The binder covers a patch of the target, a DUF4286 family protein from Bacteroidales, where a helical stretch lies beside a β-sheet. The helical side presents hydrophobic and polar side chains along with a pair of glycines, and the sheet offers a strand with backbone available for pairing.

Target: MIVYNTTFHIHKDIVDECLEYLKNSYIPKASESGILYSPYLRRILDSRNEEGESFSVQFHTRDIDSLNEWVRKEGGALQQDLIGRYKEKIAGFSTLLEDIELPK

Starting nanobody: QVQLVESGGGSVQAGGSLRLSCAASGVTGSIWIMGWFRQAPGKQREFVAAILVSTGSTYYADSVKGRFTITRDNAKNTMYLQMDSLKPEDTAVYYCNAYIFDRRGRLFNYWGQGTQVTVSS

Backbone model:
Amino acid sequence: MIVYNTTFHIHKDIVDECLEYLKNSYIPKASESGILYSPYLRRILDSRNEEGESFSVQFHTRDIDSLNEWVRKEGGALQQDLIGRYKEKIAGFSTLLEDIELPK
Amino acid sequence: QVQLVESGGGSVQAGGSLRLSCAASGVTGSIWIMGWFRQAPGKQREFVAAILVSTGSTYYADSVKGRFTITRDNAKNTMYLQMDSLKPEDTAVYYCNAYIFDRRGRLFNYWGQGTQVTVSS
Repeated sequence: MIVYNTTFHIHKDIVDECLEYLKNSYIPKASESGILYSPYLRRILDSRNEEGESFSVQFHTRDIDSLNEWVRKEGGALQQDLIGRYKEKIAGFSTLLEDIELPK
Repeated sequence: QVQLVESGGGSVQAGGSLRLSCAASGVTGSIWIMGWFRQAPGKQREFVAAILVSTGSTYYADSVKGRFTITRDNAKNTMYLQMDSLKPEDTAVYYCNAYIFDRRGRLFNYWGQGTQVTVSS
């Protein structure tokens, strides 16, 4: 199981609008094919400063090959829509995480 | 600090060929995926082709399959798109795209500035 985590740095002037866009457009569109599922939108604590605030959007996917397919077919366009909408007021990066089974 | 620079765009008559290049510079970690998208006036940006760097596997949109070939020079971090049997419908701005890890495992998505391809009938 792979977690596709994207950390967004959002300018203070657009935080509320951008969160609505993430909830109502970005996350639904990213989940549409079912390749990415179980979405979470999380505030990153102690990340607020004079310029903005950071948030995490996380999805699960079956494996790295599934994520590759999603990124190629859909992810680039979705990210470009987001950047086109908010330009320099949003930035981000992703971290790819693999589940490690914990003992009982 | 990472830059993607496209070249090779231009004008050609239908049935002709062009070769696009995309050079990646400033890479500190590893390139995961490189590819091409295109956008015609009044249309959404659409996927054209991609290469998975670790395996060399290639992927194409149905509209270009059999006519376009994506290749990569591993030593130079440069990707090429050979475009043969060009049609007026291929007219668009072509964008280089790459997903690149830094040294800390953070994955960033980069885009080039675009290069115009014009195919006249």

Every structure and outcome here is a computed prediction, with no experiment behind it. Numbering runs sequentially along each chain and follows no antibody scheme. Mutations are always in the nanobody, and each mutant is compared with the parent, the best design up to that point.

The first mutant combines F101W, G105Y and R106N in CDR3. F101 rests on the target's L96, G105 grazes its S94, and R106 lies against its F93. Predicted binding is much weaker. No reliable pose emerges, so there are no new contacts to read, though two larger side chains may crowd the strand.

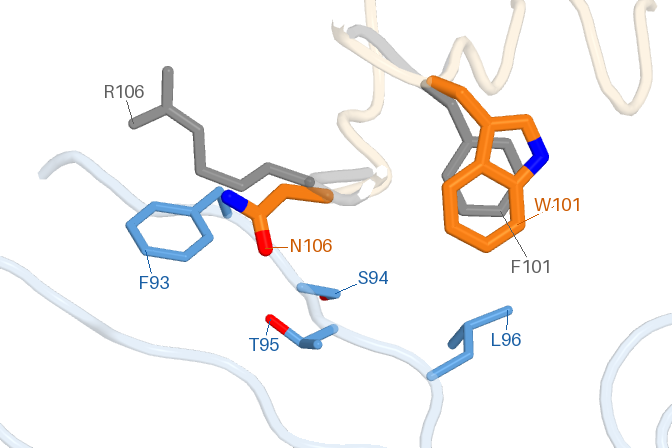
F101W and R106N, overlaid on the parent's pose near target F93 to L96, with old side chains gray, new ones orange and target residues blue. In every panel, a dashed line is a polar contact in that particular model; the text counts only contacts that most of the models share.

Next come L52I and Y59I in CDR2, with R106Q. L52 brushes the target's N68, Y59 leans on its R72, and R106 on its F93. This mutant is predicted to bind far more weakly. All three replacements pack against those same partners, while the nanobody's W32 loses target I64 and gains a hydrogen bond to N68. The contacts do not readily explain so large a drop.

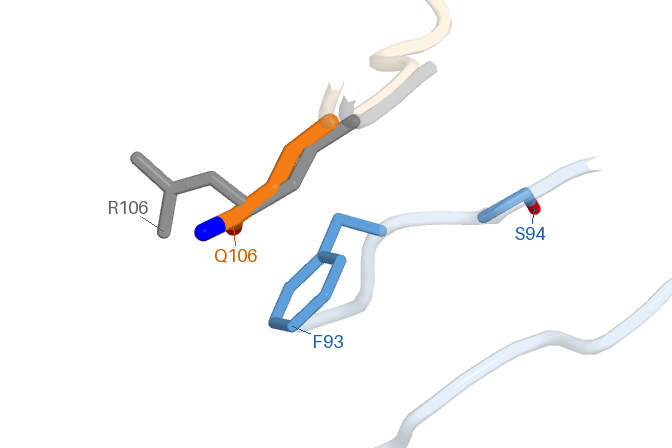
R106Q beside target F93 and S94.

A50N, R106N and L107V alter both sides of the interface. A50 touches the target's R72 and R106 its F93, while L107 packs against its S94 and L96 and makes a backbone-to-backbone hydrogen bond with S94. The set is predicted to impair binding severely. Its placement is uncertain; valine may be too short to lie across the strand as leucine does.

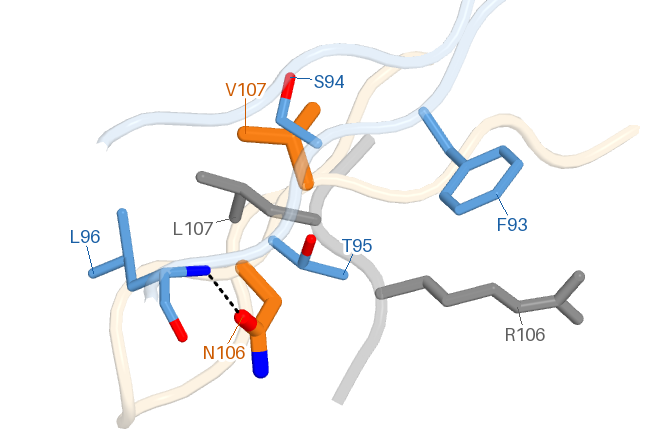
L107V and R106N with target F93 to L96.

I33G, Y59R and Y99I all face the helical side. I33, in CDR1, contacts target N68 and V71, Y59 contacts R72, and Y99, in CDR3, covers V71 and hydrogen-bonds to the backbone of G76. These mutations are expected to reduce affinity sharply. The complex has no dependable pose, plausibly because packing is stripped away and an arginine now confronts the target's R72.

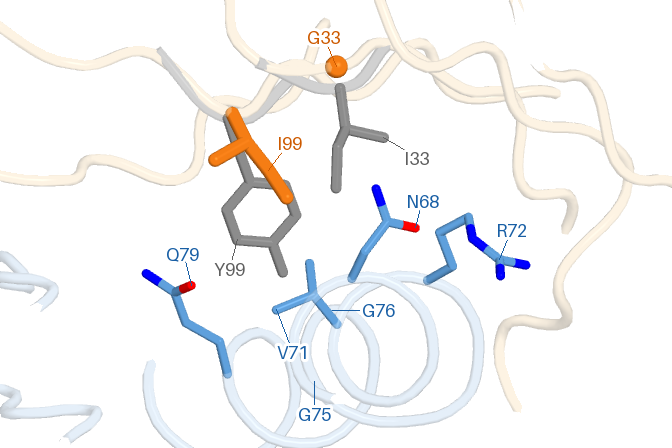
Y99I and I33G, overlaid on the parent's pose near target N68, V71, R72, G76 and Q79.

With I33W, L107H and F108G, the residues replaced are those against target N68 and V71, S94 and L96, and F93, respectively. Predicted binding is again far weaker, and no clear arrangement is found. Losing the ring against F93 could matter, as could the bulk at 33 or the polarity at 107.

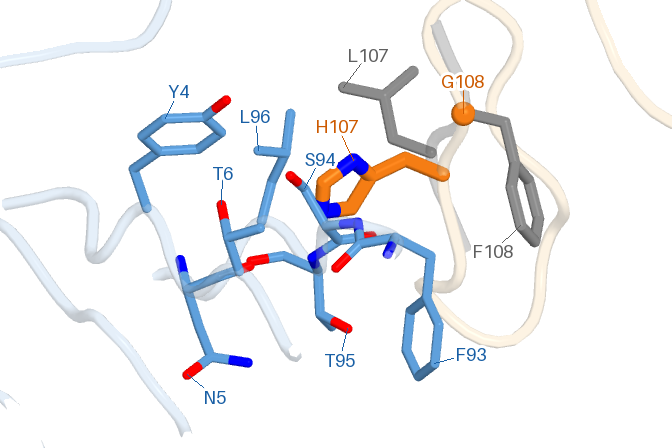
L107H and F108G, overlaid on the parent's pose near target Y4, T6 and F93 to L96.

W32F and I33D change neighbors in CDR1. W32 spans target I64, L67, N68, V71 and L96, and I33 meets N68 and V71. The pair is predicted to impair binding. F32 keeps only I64 and L96, D33 gains a hydrogen bond to N68 and a salt bridge with R72, and the nanobody's N109 loses its hydrogen bond to target Q79. Perhaps the new polar contacts fail to repay the lost packing and the cost of taking a charge out of water.

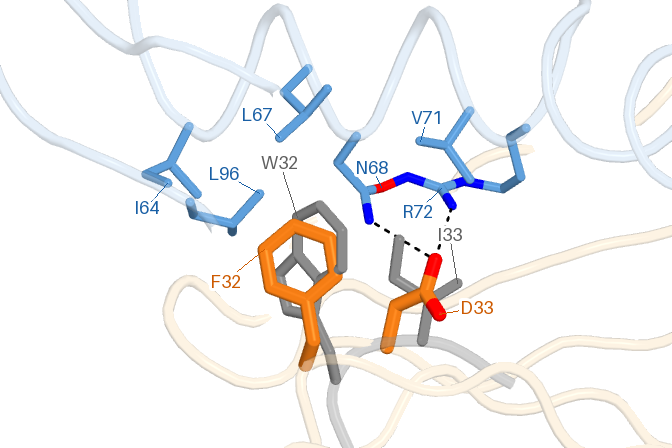
W32F and I33D among target I64, L67, N68, V71, R72 and L96.

Another mutant carries T28E, W32Y and F108K. T28, in CDR1, has no lasting target contact, W32 occupies its largely hydrophobic patch, and F108 sits on target F93. It is predicted to bind much more weakly. With the pose unresolved, I can only suspect that a hydroxyl and a charge suit those nonpolar surfaces poorly.

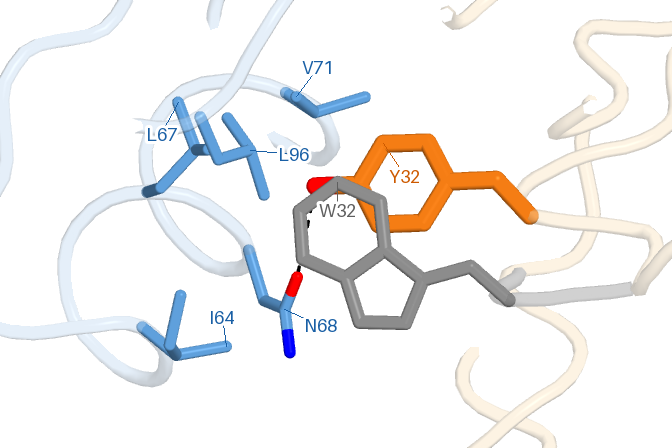
W32Y with target I64, L67, N68, V71 and L96.

Y59S, Y99S and L107R replace the residues on target R72, on V71 and G76, and on S94 and L96. A large reduction in affinity is expected. No trustworthy pose results, which would fit the removal of two aromatic rings and the arrival of a charge beside L96.

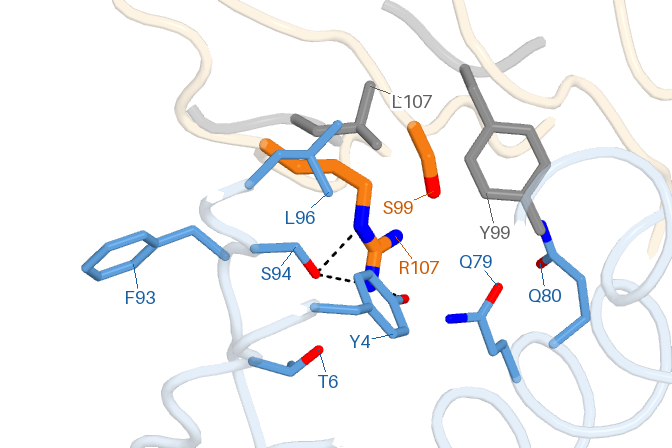
L107R and Y99S near target Y4, Q79, Q80, F93, S94 and L96.

Now take L52W, Y59V and G105P. L52 and G105 only skim target N68 and S94, whereas Y59 packs against R72. Predicted binding is considerably weaker, with no settled placement. Lightly touching positions need not be free to vary: proline, for instance, may deny CDR3 a bend that glycine allows.

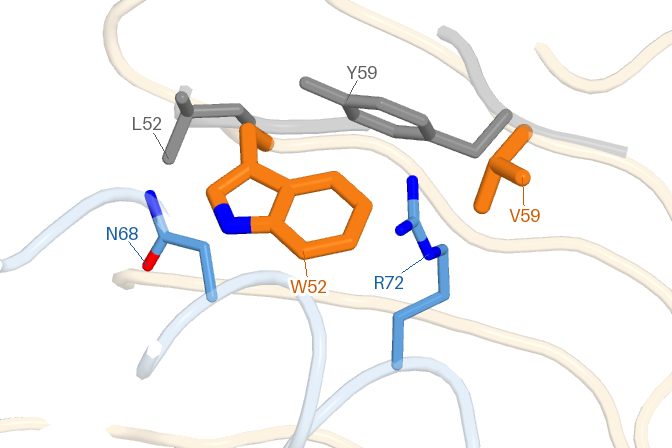
L52W and Y59V beside target N68 and R72.

A50R and Y59N change two residues on the target's R72, and F108V changes one on its F93. Together they are predicted to impair binding greatly. The pose is uncertain, but repulsion between arginines and the loss of two rings are reasonable suspects.

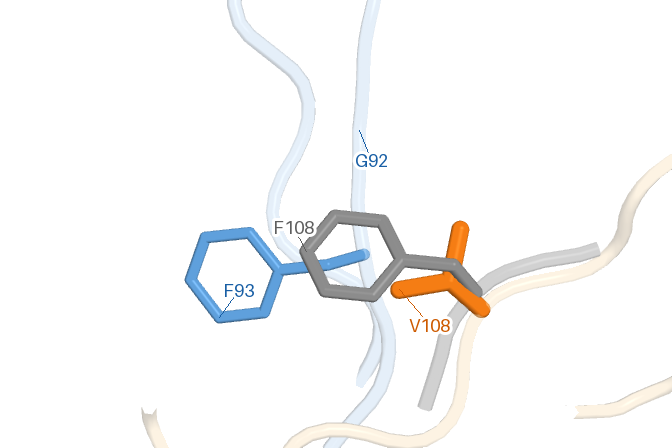
F108V, overlaid on the parent's pose near target G92 and F93.

The following mutant has A50Q, Y99F and F108Y. A50 touches target R72, Y99 engages V71 and the G76 backbone, and F108 meets F93. It is predicted to bind more tightly and becomes the parent. Q50 keeps R72 and adds a hydrogen bond to N68, while Y108 stays on F93. F99 retains V71 without the hydrogen bond, and the nanobody's I33 eases off V71. Glutamine's reach may help, though no mutation is tested alone.

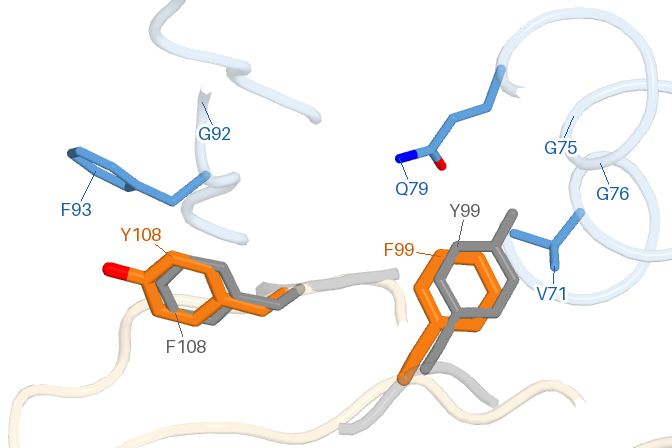
Y99F and F108Y with target V71, G76, Q79 and F93.

On this parent come Q50I, F101P and G105A. Q50 engages target N68 and R72, F101 rests on L96, and G105 lies near S94. Predicted binding is much weaker, and the pose is no longer well defined. Isoleucine cannot make glutamine's hydrogen bond, and the other two changes may distort CDR3.

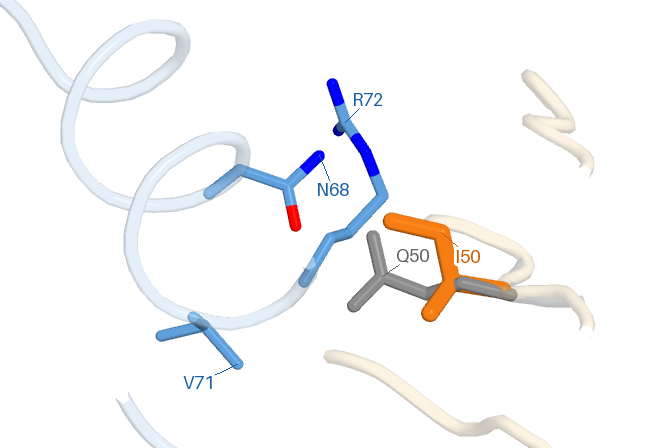
Q50I, overlaid on the parent's pose near target N68, V71 and R72.

I33N, F99Y and N109I follow. I33 now only grazes target N68 and V71, F99 covers V71, and N109, in CDR3, both packs against and hydrogen-bonds to Q79. The combination is expected to enhance affinity greatly, and all three carry forward. N33 hydrogen-bonds to N68, the restored Y99 keeps V71 and hydrogen-bonds to Q79, and I109 packs on Q79. Elsewhere, Q50 gains a hydrogen bond to target R72 and W32 loses L96. The likely benefit is a better match to the helical side's polar groups, with tyrosine taking over the bond to Q79.

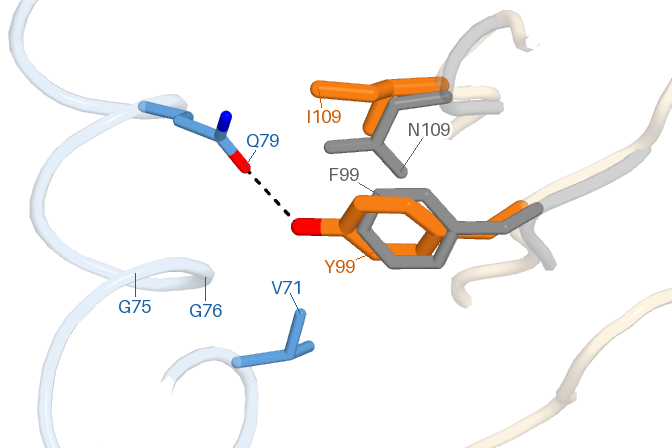
F99Y and N109I with target V71, G75, G76 and Q79.

N33S, Y59V and L107D then alter the hydrogen bond to target N68, the packing on R72, and the residue covering S94 and L96. This mutant is predicted to bind far more weakly. It has no convincing pose; serine may fall short of N68, and aspartate is a poor partner for L96.

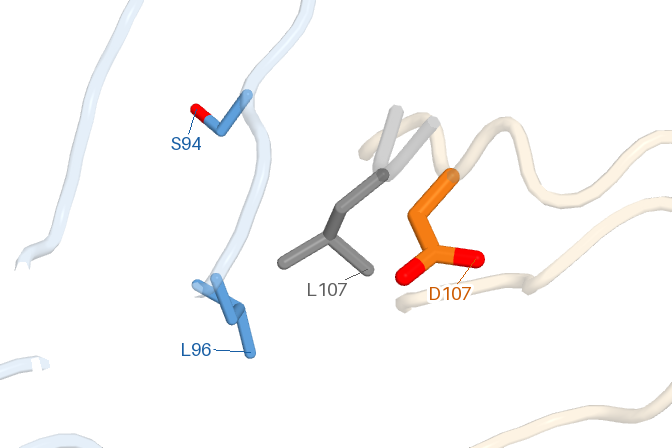
L107D, overlaid on the parent's pose near target S94 and L96.

G105L, R106K and I109H are all in CDR3. G105 skims target S94 and T95, R106 lies on F93, and I109 on Q79. They are predicted to impair binding heavily, leaving the placement unclear. Lysine keeps the charge but lacks arginine's flat end, which may suit F93, and position 105 may need glycine's flexibility.

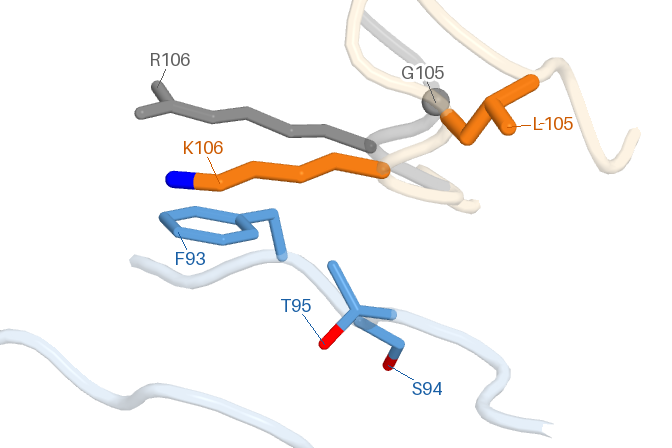
R106K and G105L, overlaid on the parent's pose near target F93, S94 and T95.

W32F and L52I return, this time together. In the parent, W32 contacts target I64, L67 and N68, and L52 packs against N68. Predicted binding is stronger, making this the new parent. F32 holds all three partners and adds L96, and I52 stays on N68, although the nanobody's Q50 loses its hydrogen bond to N68. The smaller ring may fit better in this setting. Both mutations appeared earlier in mutants with weaker predicted binding, so the accompanying residues seem to matter.

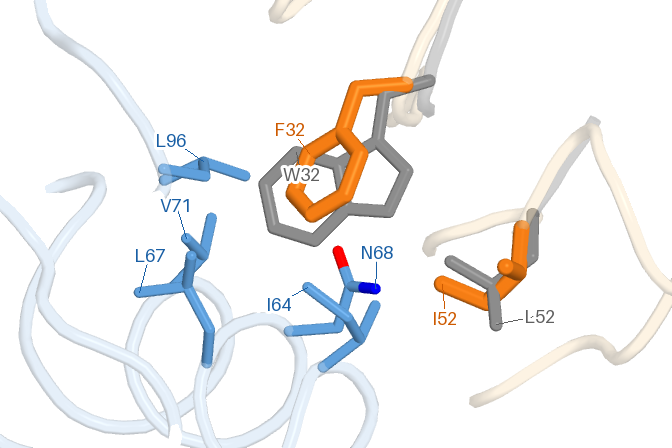
W32F and L52I among target I64, L67, N68, V71 and L96.

F32Y, Y59F and L107F change the residues on the target's I64, L67, N68 and L96 patch, on its R72, and on its S94 and L96. They are expected to reduce affinity substantially. Y32 hydrogen-bonds to N68 but loses L67 and L96, and F59 stays on R72. F107 keeps the strand contacts and adds target Y4, while the nanobody's F101 loses L96. Poorer coverage of the two target leucines is a plausible cause.

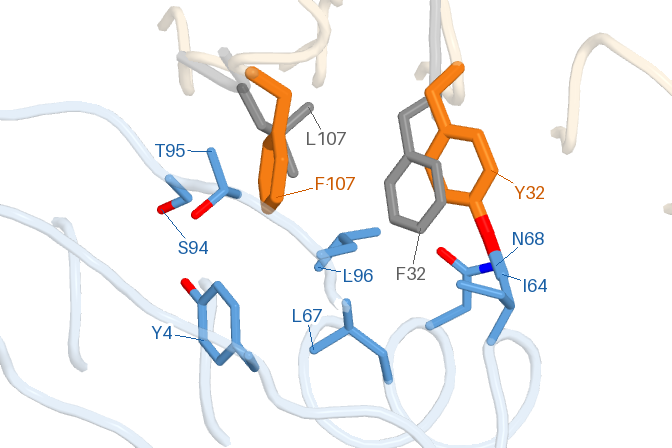
L107F and F32Y near target Y4, I64, L67, N68, S94 and L96.

The best design overall carries W32F, I33N, A50Q, L52I, F108Y and N109I. It has a confidently modelled interface and is predicted to bind much more tightly than the starting nanobody.

Final nanobody: QVQLVESGGGSVQAGGSLRLSCAASGVTGSIFNMGWFRQAPGKQREFVAQIIVSTGSTYYADSVKGRFTITRDNAKNTMYLQMDSLKPEDTAVYYCNAYIFDRRGRLYIYWGQGTQVTVSS

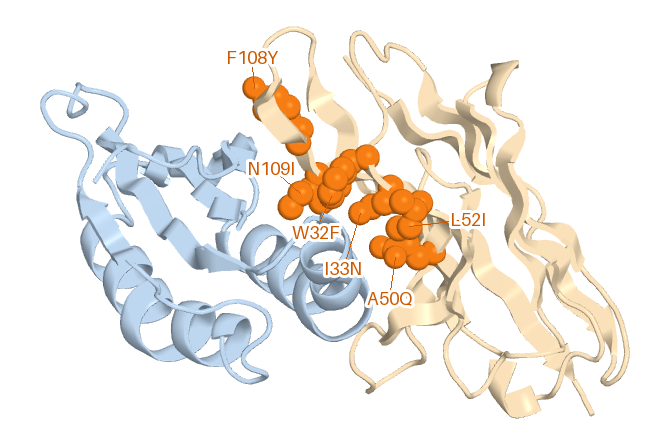
The whole final complex, with the target pale blue, the nanobody pale orange and side chains that differ from the start as orange spheres.

For this target, the predictions favor nonpolar cover over I64, L67 and L96, supplied by the nanobody's F32, F101 and L107, with L107 also pairing with the backbone of S94. The target's F93 seems to prefer flat partners, here R106 and Y108. On the helical side, they favor neutral hydrogen-bonding side chains: N33 for target N68, Q50 for R72, and Y99 for Q79 while it covers V71. Packing surrounds these bonds, with I52 on target N68, Y59 on R72 and I109 on Q79, and the framework adds F47 on R72, F37 and W111 on G76, and R45 and W111 on Q80.

The predictions argue against tyrosine at nanobody position 32, arginine facing the target's R72, nonaromatic residues at 99 or 108, and replacing Y59, F101, G105, R106 or L107. Every mutant here changes several residues at once, so these preferences are inferred from combinations.